Designing a nanobody against a Clostridium CGNR zinc finger protein

The target is a zinc finger CGNR domain-containing protein from Clostridium, and the sequence used here may represent just one domain. The binding site spans its N-terminal residues, helices bearing aromatic and charged side chains, and a cysteine-containing region nearer the C-terminus.

Target sequence: MDLICFDFINSKWYKEQDGIEPFTKQEWVNKFLITWNLATLPIAEQEDLNELINLRDLLVSIVEHIQERGSISREHIVELNNFMSKTPVYRKIQVYEKQLVLDYECSFYNWKHVINRILGSFAELICNHSIDNIKVCENSSCRFVFYDSSKNHSKRWCCDTCRNLIKVRNFRAKHKEKFK

The binder is a nanobody (VHH) of 126 residues, with binding loops called CDR1, CDR2 and CDR3.

Starting sequence: EVQLVESGGGLVQAGDSLRLSCTASGRTLSIAAAAWFRQAPGKEREFVSVIRAIFERTDYADSVRGRFSISADSAKNTVYLQMNSLKPEDTAVYYCAVLVNARDRYLSRESTYDHWGQGTQVTVSS

The predicted pose of the binder on its target:
Amino acid sequence: MDLICFDFINSKWYKEQDGIEPFTKQEWVNKFLITWNLATLPIAEQEDLNELINLRDLLVSIVEHIQERGSISREHIVELNNFMSKTPVYRKIQVYEKQLVLDYECSFYNWKHVINRILGSFAELICNHSIDNIKVCENSSCRFVFYDSSKNHSKRWCCDTCRNLIKVRNFRAKHKEKFK
Amino acid sequence: EVQLVESGGGLVQAGDSLRLSCTASGRTLSIAAAAWFRQAPGKEREFVSVIRAIFERTDYADSVRGRFSISADSAKNTVYLQMNSLKPEDTAVYYCAVLVNARDRYLSRESTYDHWGQGTQVTVSS
């Protein structure tokens, strides 16, 4: 299950070779916006950039709390609602692939619209899906958040690249212990 | 309009490798994801692999995990499926699919994808 809120959260851990914040890089921002069928935007001004970073840090802390406690704190709900109150939405019935969908439309076409889409995605996730399936990749160099849809709730890595990398590292470490 | 053309299929023996290609032509597209599906005789079409543009993330069906590898070359508008250690049960028509307009979706579902290729036959004999 791929969600805009996951791509947003994971931008905290994503590093290109330069280590620079992805939301300050037009090419990455374009890729993020296009991936989620959002209109192209110039790099966010400092106020909107601060809101993006503050929201990302909030969502990361909520995921960490879920990992530690298996729940979402009351304080986190208040903070989420404070963000959501800044971007009012209107209900809209849409037809998508011959199905009726209840959707929520924001009248803005700026970074506030993007924030609204991220918040809506995260709210849908925590309200209508099992939070026990929200996991963090066990590759410490990755830390990506993903949704574990496996039958036994047993997925440990966000993708096969991370799974294979850790298995190679564990194999090498095990052989080094044998020769101490 | 986007046209997807698969190539590289054929007849091989169990244990062999094969590389499929899918080339997009027509108007320039921003592709959010590209995927491979397959349909064995008498079966429903099933998910094989996907590559995402953002973070360059890949995922695989359990039946092919560790044997198949998906990659992309954006300069050539081409997606590849490297299939190693092929088994008779890998025999199928392989389809390329692309997602242009993403919403919160499951990338393993056929209904997620906007454009499809015609398919290429892969036959693995014992």
């Amino acid at each position: 299950m791929d969600l805009i809120c996951f791509d947003f959260i994971n931008s905290k851990w994503y590093k290109e070779q330069d280590g620079i914040e992805p939301f300050t890089k037009q090419e990455w921002v374009n890729k993020f916006l296009i991936t989620w069928n959002l209109a192209t935007l110039p790099i966010a001004e400092q106020e909107d950039l601060n809101e993006l970073i503050n929201l990302r840090d909030l969502l990361v802390s909520i995921v960490e709390h879920i990992q530690e406690r298996g729940s979402i704190s009351r304080e986190h709900i208040v903070e989420l609602n404070n963000f959501m109150s800044k971007t009012p939405v209107y209900r809209k019935i849409q037809v998508y692939e011959k199905q009726l969908v209840l959707d929520y439309e924001c009248s803005f076409y700026n970074w506030k619209h993007v924030i609204n889409r991220i918040l809506g995605s995260f709210a849908e996730l925590i309200c209508n899906h099992s939070i026990d399936n929200i996991k963090v990749c066990e590759n410490s160099s990755c830390r990506f958040v993903f949704y574990d849809s496996s039958k036994n709730h047993s997925k440990r890595w966000c993708c096969d690249t991370c799974r294979n990398l850790i298995k190679v590292r564990n194999f090498r470490a095990k052989h080094k212990e044998k020769f101490k | 309009e986007v046209q997807l053309v698969e190539s590289g299929g054929g007849l091989v023996q169990a244990g062999d490798s094969l590389r499929l290609s899918c080339t997009a032509s027509g108007r320039t597209l921003s592709i959010a994801a590209a995927a491979w599906f397959r349909q064995a005789p008498g079966k429903e079409r099933e998910f094989v692999s996907v590559i995402r543009a953002i973070f360059e993330r890949t995922d695989y069906a359990d039946s092919v995990r560790g044997r198949f590898s998906i990659s992309a070359d954006s300069a050539k508008n081409t997606v590849y499926l490297q299939m190693n250690s092929l088994k008779p049960e890998d025999t199928a028509v392989y389809y390329c699919a692309v997602l242009v307009n993403a919403r919160d979706r499951y990338l393993s579902r056929e209904s997620t994808y906007d454009h499809w290729g015609q398919g290429t036959q892969v036959t693995v004999s014992s």

Residues are numbered sequentially along each chain, not by an antibody convention. All structures and outcomes here are predictions from a model, and none has been checked by experiment. Each variant is made from, and compared with, the best design so far, called the template. Substitutions are always in the binder.

1. What does Arg105Gly do in CDR3? Prediction: It is expected to boost binding. Arginine's hydrogen bond to target Tyr96 disappears, while the backbone-to-backbone hydrogen bond with target Asp2 remains. The long side chain seems dispensable, and glycine's flexibility may help the loop settle against the target's N-terminus. This variant becomes the template.

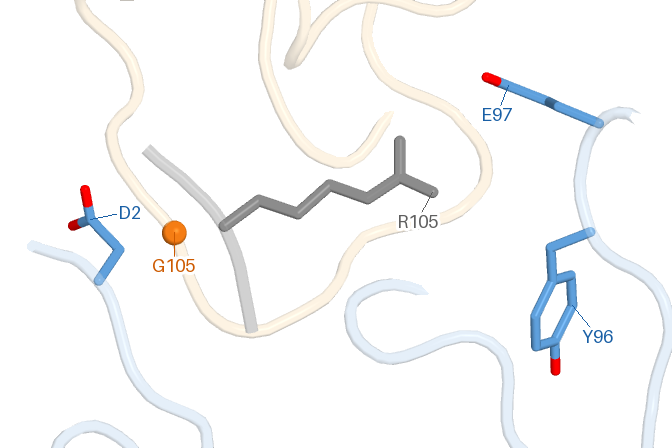
Arg105Gly, with the old side chain in gray, the new residue in orange and target Asp2, Tyr96 and Glu97 in blue. These views use one predicted model apiece and draw its polar contacts as dashes; a bond that most other predictions lack is treated as absent in the text.

2. How does Asp59Asn in CDR2 fare? Prediction: It scores above the template. Aspartate forms a salt bridge with target Lys155 but lies near the negative charge of target Asp160. Neutral asparagine gives up the bridge, rests against target Cys159 and hydrogen-bonds to the Asp160 backbone. This closer fit may outweigh the lost charge pair. The substitution is kept.

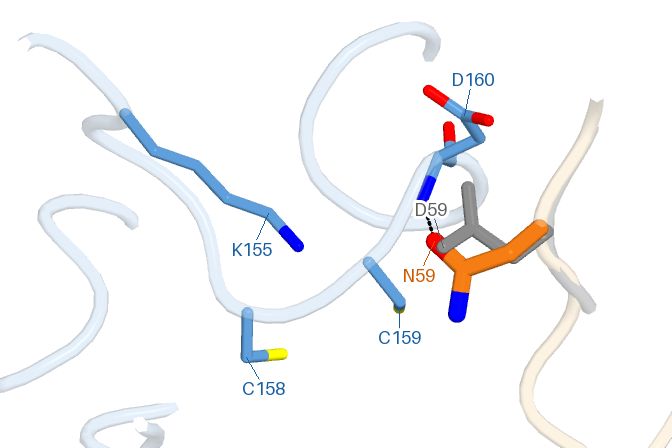
Asp59Asn with target Lys155, Cys158, Cys159 and Asp160.

3. What follows from Phe55Arg in CDR2 together with Leu107Pro in CDR3? Prediction: The variant scores about level with the template, which stays. Phe55 contacts target Asp7, Asn10, Tyr14, Trp28 and Phe144, whereas arginine lies against Trp13 and Phe144. Binder Arg52 loses its salt bridge to target Asp7, and binder Ile54 leaves target Trp28 and Phe32. Proline, like leucine, touches target Asp2. The contacts do not explain why these losses cost so little.

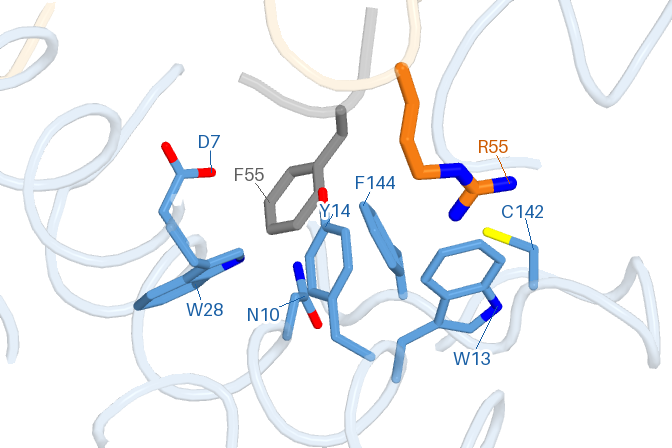
Phe55Arg with target Asp7, Asn10, Trp13, Tyr14, Trp28 and Phe144.

4. What about Arg57Phe in CDR2 with Ala102Asn in CDR3? Prediction: The pair is far inferior by the score and is dropped. In the template, Arg57 lies against target Phe144 and Cys159, and Ala102 against target Trp36. The variant cannot be placed reliably on the target, so its contacts are unknown, and either substitution could be responsible.

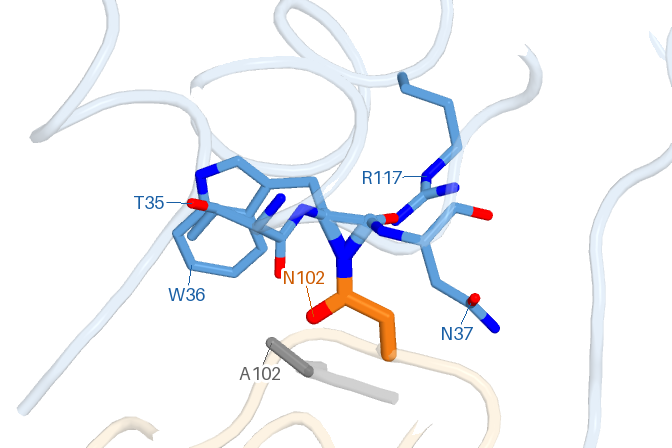
Ala102Asn with target Thr35, Trp36, Asn37 and Arg117.

5. What is the effect of Ile54Asn in CDR2? Prediction: It is expected to diminish binding greatly. Isoleucine nestles against target Asp7, Trp28 and Phe32. Asparagine offers only a hydrogen bond to Asp7, and neighboring binder Phe55 loses contact with target Asn10 and Trp28. A polar bond appears to be a poor exchange for hydrophobic contact in this aromatic patch. The template is unchanged.

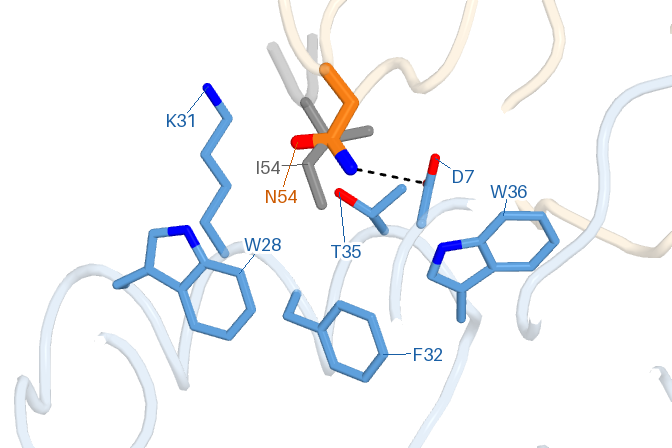
Ile54Asn with target Asp7, Trp28, Lys31 and Phe32.

6. How do Phe55Trp in CDR2 and Leu107Phe in CDR3 perform together? Prediction: The variant is modelled to bind better. Tryptophan retains phenylalanine's partners and also reaches target Ser11. Phe107 stays against target Asp2, adds a backbone hydrogen bond to it and extends to target Trp36. Binder Ile54 now touches target Lys31 and binder Ala102 forms a backbone hydrogen bond with target Thr35, although binder Arg52 fits less closely against Asp2. The larger aromatic side chains plausibly fill more of the site, but their contributions cannot be separated. Both are carried forward.

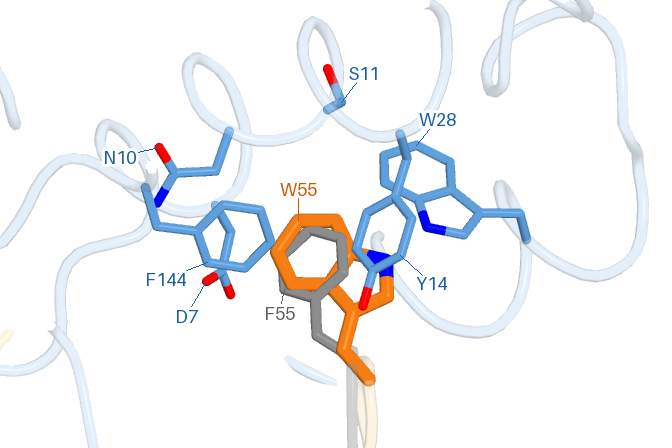
Phe55Trp with target Asp7, Asn10, Ser11, Tyr14, Trp28 and Phe144.

7. What happens with Tyr106Phe in CDR3? Prediction: The score is essentially unchanged. Either ring lies against target Met1, suggesting that the tyrosine hydroxyl adds little in this template. The backbone hydrogen bond between binder Ala102 and target Thr35 disappears at no evident cost. Tyrosine stays.

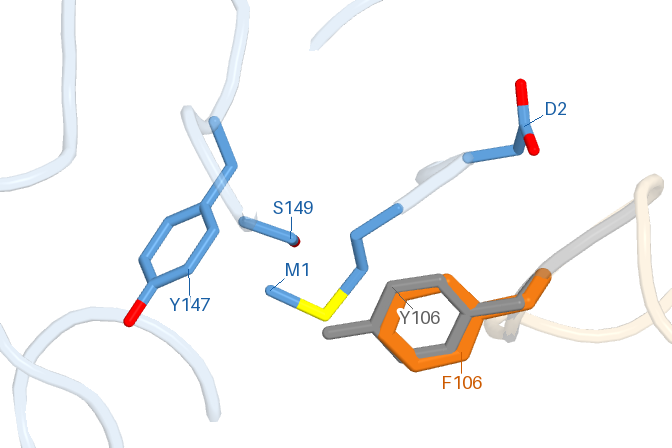
Tyr106Phe with target Met1, Asp2, Tyr147 and Ser149.

8. How does Ala32Leu in CDR1 compare? Prediction: It scores far below the template and is discarded. Alanine's methyl group sits against target Thr35, whereas the leucine variant yields no dependable binding arrangement. There may be too little room for a larger side chain, though no reliable structure shows a clash.

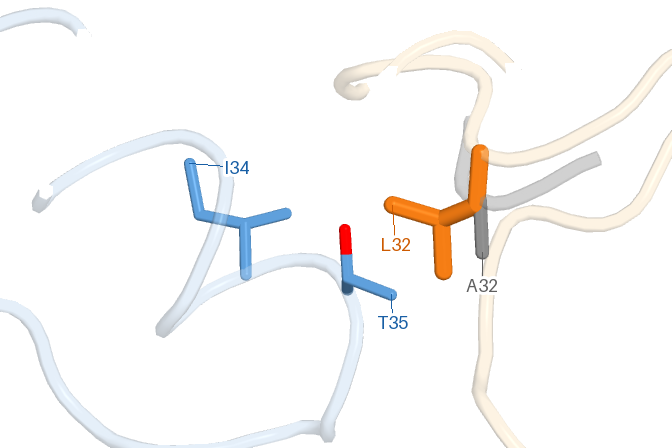
Ala32Leu with target Ile34 and Thr35.

9. What comes of combining Ile54Tyr and Arg57Leu in CDR2? Prediction: The variant is expected to bind much worse and is set aside. In the template, Ile54 contacts target Asp7, Lys31 and Phe32, while Arg57 contacts target Phe144, Cys159 and Thr161. The variant's position on the target is uncertain. Tyrosine may be too bulky, or leucine may lack arginine's reach, but this pairing cannot distinguish the possibilities.

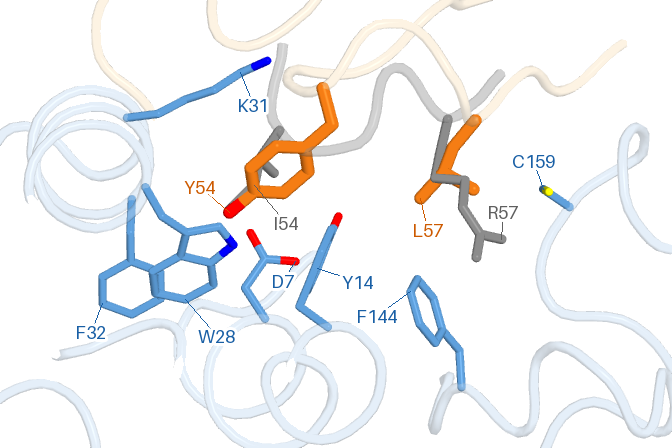
Ile54Tyr and Arg57Leu with target Asp7, Lys31, Phe32, Phe144 and Cys159.

10. What do Trp55Arg in CDR2 and Ser111Lys in CDR3 do? Prediction: The variant is inferior by the score, and neither substitution is kept. Arginine trades tryptophan's broad footprint for contact with target Trp13 and Phe144. Target Asp7 forms its salt bridge with binder Arg57 instead of Arg52, and binder Ile54 loses target Lys31 and Phe32. Gains such as a hydrogen bond from the binder's Ala53 backbone to Lys31 apparently do not compensate. Position 111 makes no lasting target contact in either form, so Trp55Arg is the likelier cause.

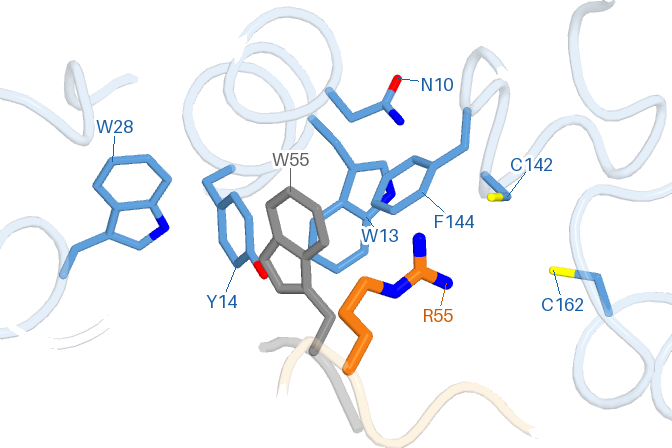
Trp55Arg with target Asn10, Trp13, Tyr14, Trp28 and Phe144.

11. How does Trp55Leu fare alone? Prediction: It sharply diminishes computed binding. Leucine touches target Trp13, Tyr14 and Phe144 but misses Asp7, Asn10, Ser11 and Trp28. Binder Ile54 also parts from target Phe32, and binder Phe107 from target Trp36. Hydrophobicity alone seems insufficient to replace the wide, flat indole ring. Tryptophan stays.

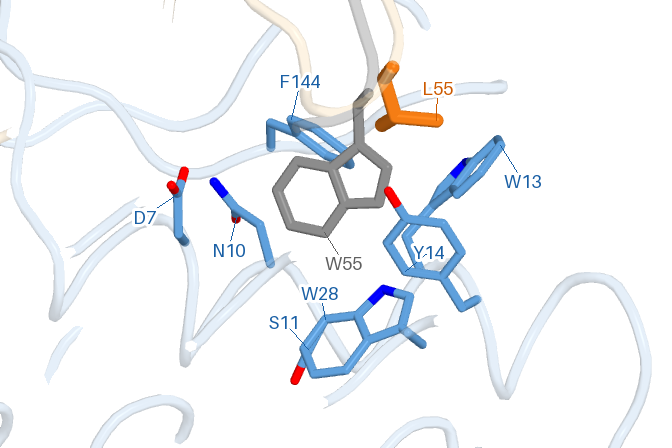
Trp55Leu with target Asp7, Asn10, Ser11, Trp13, Tyr14, Trp28 and Phe144.

12. What is the effect of Phe107Trp in CDR3? Prediction: The variant scores on a par with the template, which is retained. Tryptophan reproduces phenylalanine's contacts with target Asp2 and Trp36, including the backbone hydrogen bond, so the extra bulk seems to offer little. Binder Asn101 loses contact with target Asn37, and binder Ala102 its hydrogen bond with target Thr35.

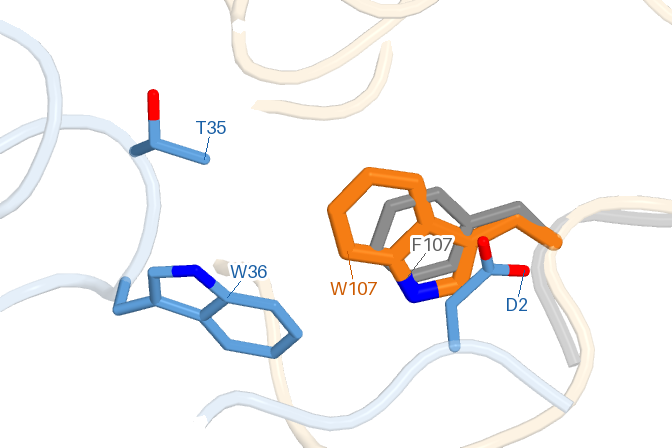
Phe107Trp with target Asp2, Thr35 and Trp36.

13. What results from Leu29Asp in CDR1 with Ile54Leu in CDR2? Prediction: The pair is superior by the score and joins the template. Leu29 has no stable target contact, and aspartate only grazes target Ile34. Leu54 keeps target Asp7 and Lys31 but meets Trp28 in place of Phe32. Binder Ser30 eases away from Ile34, and binder Ala102 loses its hydrogen bond with target Thr35. Leucine's different branching may suit the patch, although a contribution from Asp29 cannot be excluded.

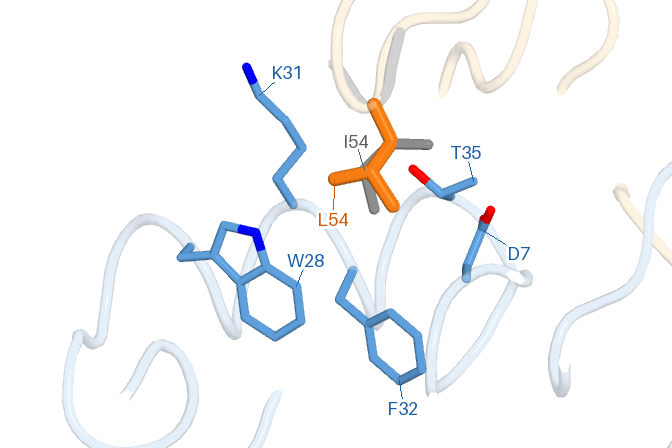
Ile54Leu with target Asp7, Trp28, Lys31 and Phe32.

14. What about Asn59Asp in CDR2 with Thr112Val in CDR3? Prediction: Modelled binding is about the same, so the template stands. Aspartate again puts a negative charge near target Asp160, but this time keeps asparagine's contact with target Cys159 and its bond to the Asp160 backbone. Val112 brushes target Glu97, where threonine has no steady partner, and binder Arg52 loses its salt bridge to target Asp7. Fit may matter more than charge at position 59, though valine could be masking a cost.

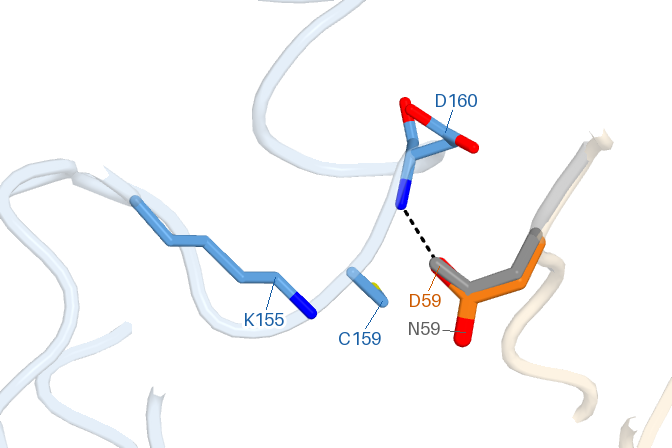
Asn59Asp with target Lys155, Cys159 and Asp160.

15. How does Asp104Arg in CDR3 perform? Prediction: It is expected to bind far worse. Aspartate sits against target Leu3 and hydrogen-bonds to target Ser121 and the backbone of target Ile4. Arginine merely skims target Asp2 and Trp36, while binder Phe107 loses its hydrogen bond to Asp2 and its contact with Trp36. A short hydrogen-bond acceptor probably anchors this loop in a way that a long, positive donor cannot. Aspartate stays.

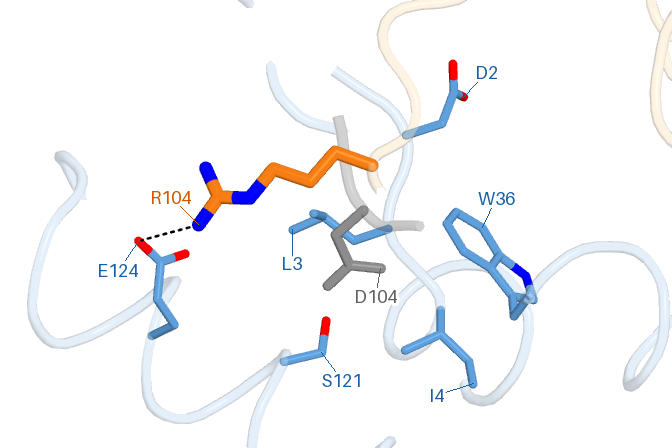
Asp104Arg with target Asp2, Leu3, Ile4, Trp36 and Ser121.

16. What does Arg52Met do in CDR2? Prediction: It scores below the template and is not adopted. Arginine forms salt bridges with target Asp2 and Asp7, whereas uncharged methionine makes only glancing contact with Asp2. New hydrogen bonds link the binder's Ala53 backbone to target Lys31 and binder Trp55 to Asp7, but they seem not to make up for the lost charge pairing.

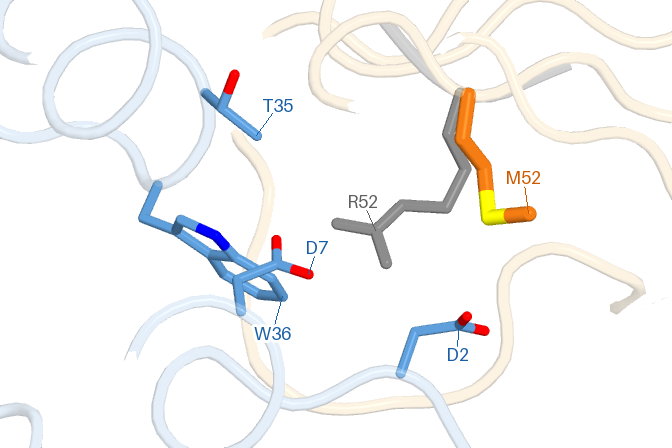
Arg52Met with target Asp2, Asp7, Thr35 and Trp36.

17. How do Leu54Arg in CDR2 and Asp104Met in CDR3 fare together? Prediction: They score far below the template and are dropped. No trustworthy complex emerges, so new contacts cannot be assigned. The pair puts a charge where leucine meets target Asp7, Trp28 and Lys31, and removes the carboxylate that bonds to target Ile4 and Ser121. Either change could plausibly do harm.

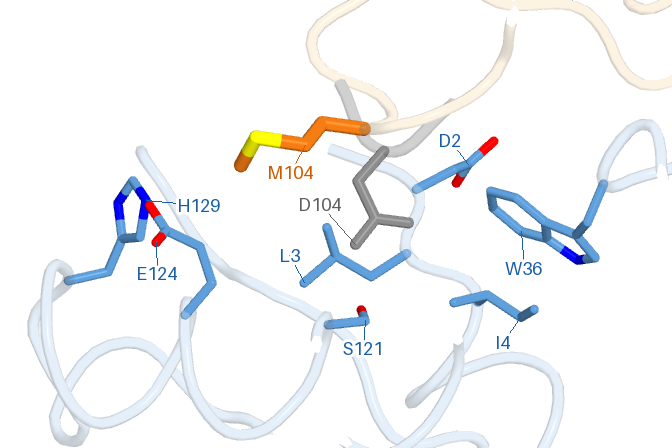
Asp104Met with target Asp2, Leu3, Ile4 and Ser121.

18. What happens with Ser30Gly in CDR1? Prediction: Computed binding hardly changes. Serine and glycine alike make only marginal contact with target Ile34, consistent with a position at the rim of the interface. The template keeps serine.

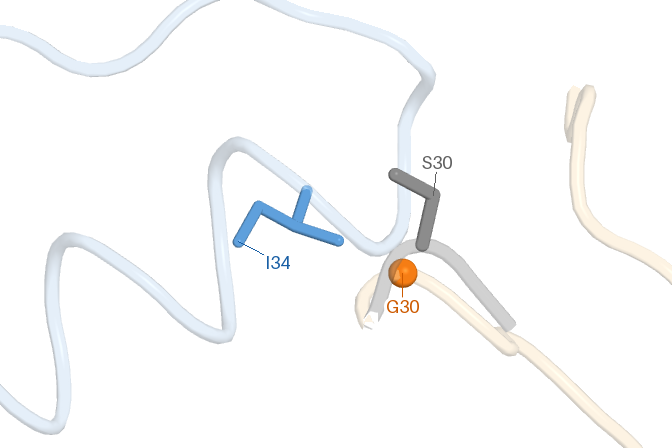
Ser30Gly with target Ile34.

The best design overall is variant 13, which carries Leu29Asp, Ile54Leu, Phe55Trp, Asp59Asn, Arg105Gly and Leu107Phe. It scores far above the starting design, and its interface is predicted with confidence.

Final sequence: EVQLVESGGGLVQAGDSLRLSCTASGRTDSIAAAAWFRQAPGKEREFVSVIRALWERTNYADSVRGRFSISADSAKNTVYLQMNSLKPEDTAVYYCAVLVNARDGYFSRESTYDHWGQGTQVTVSS

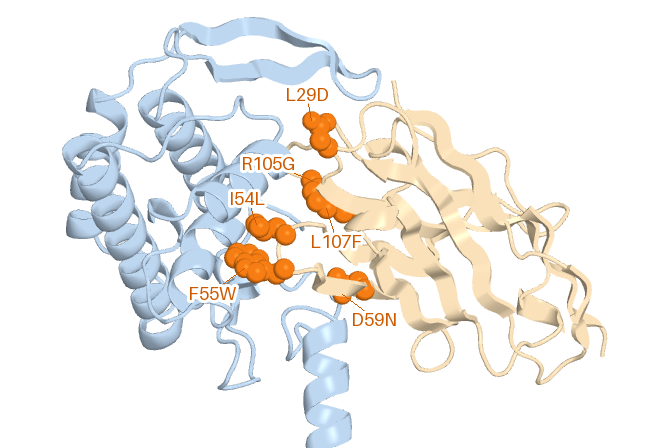
The final complex, with the target in pale blue, the binder in pale orange and the side chains that differ from the start as orange spheres.

What does this target want from a binder? In CDR2, the predictions favor a positive Arg52 to pair with target Asp2 and Asp7, a branched hydrophobic residue at 54 beside target Trp28 and Lys31, and a broad aromatic at 55, where tryptophan reaches from target Asp7 to Phe144. Asparagine suits position 59, within a binder stretch from Arg57 to Tyr60 that meets target Cys159 to Thr161. Framework Arg65 adds a salt bridge to target Asp160.

In CDR3, the predictions favor aspartate at 104 for its hydrogen bonds to target Ile4 and Ser121, and glycine at 105, where the backbone makes the contact. Aromatic rings fit at 106, against target Met1, and at 107, against target Asp2 and Trp36, with some freedom in the choice of ring.

The predictions argue against leucine's bulk at binder position 32, loss of the charge at 52, a polar residue at 54, leucine or probably arginine in place of Trp55, and charge reversal at 104. Binder Arg57 and Ala102 are prudently left alone, although the evidence against changing them comes only from paired substitutions.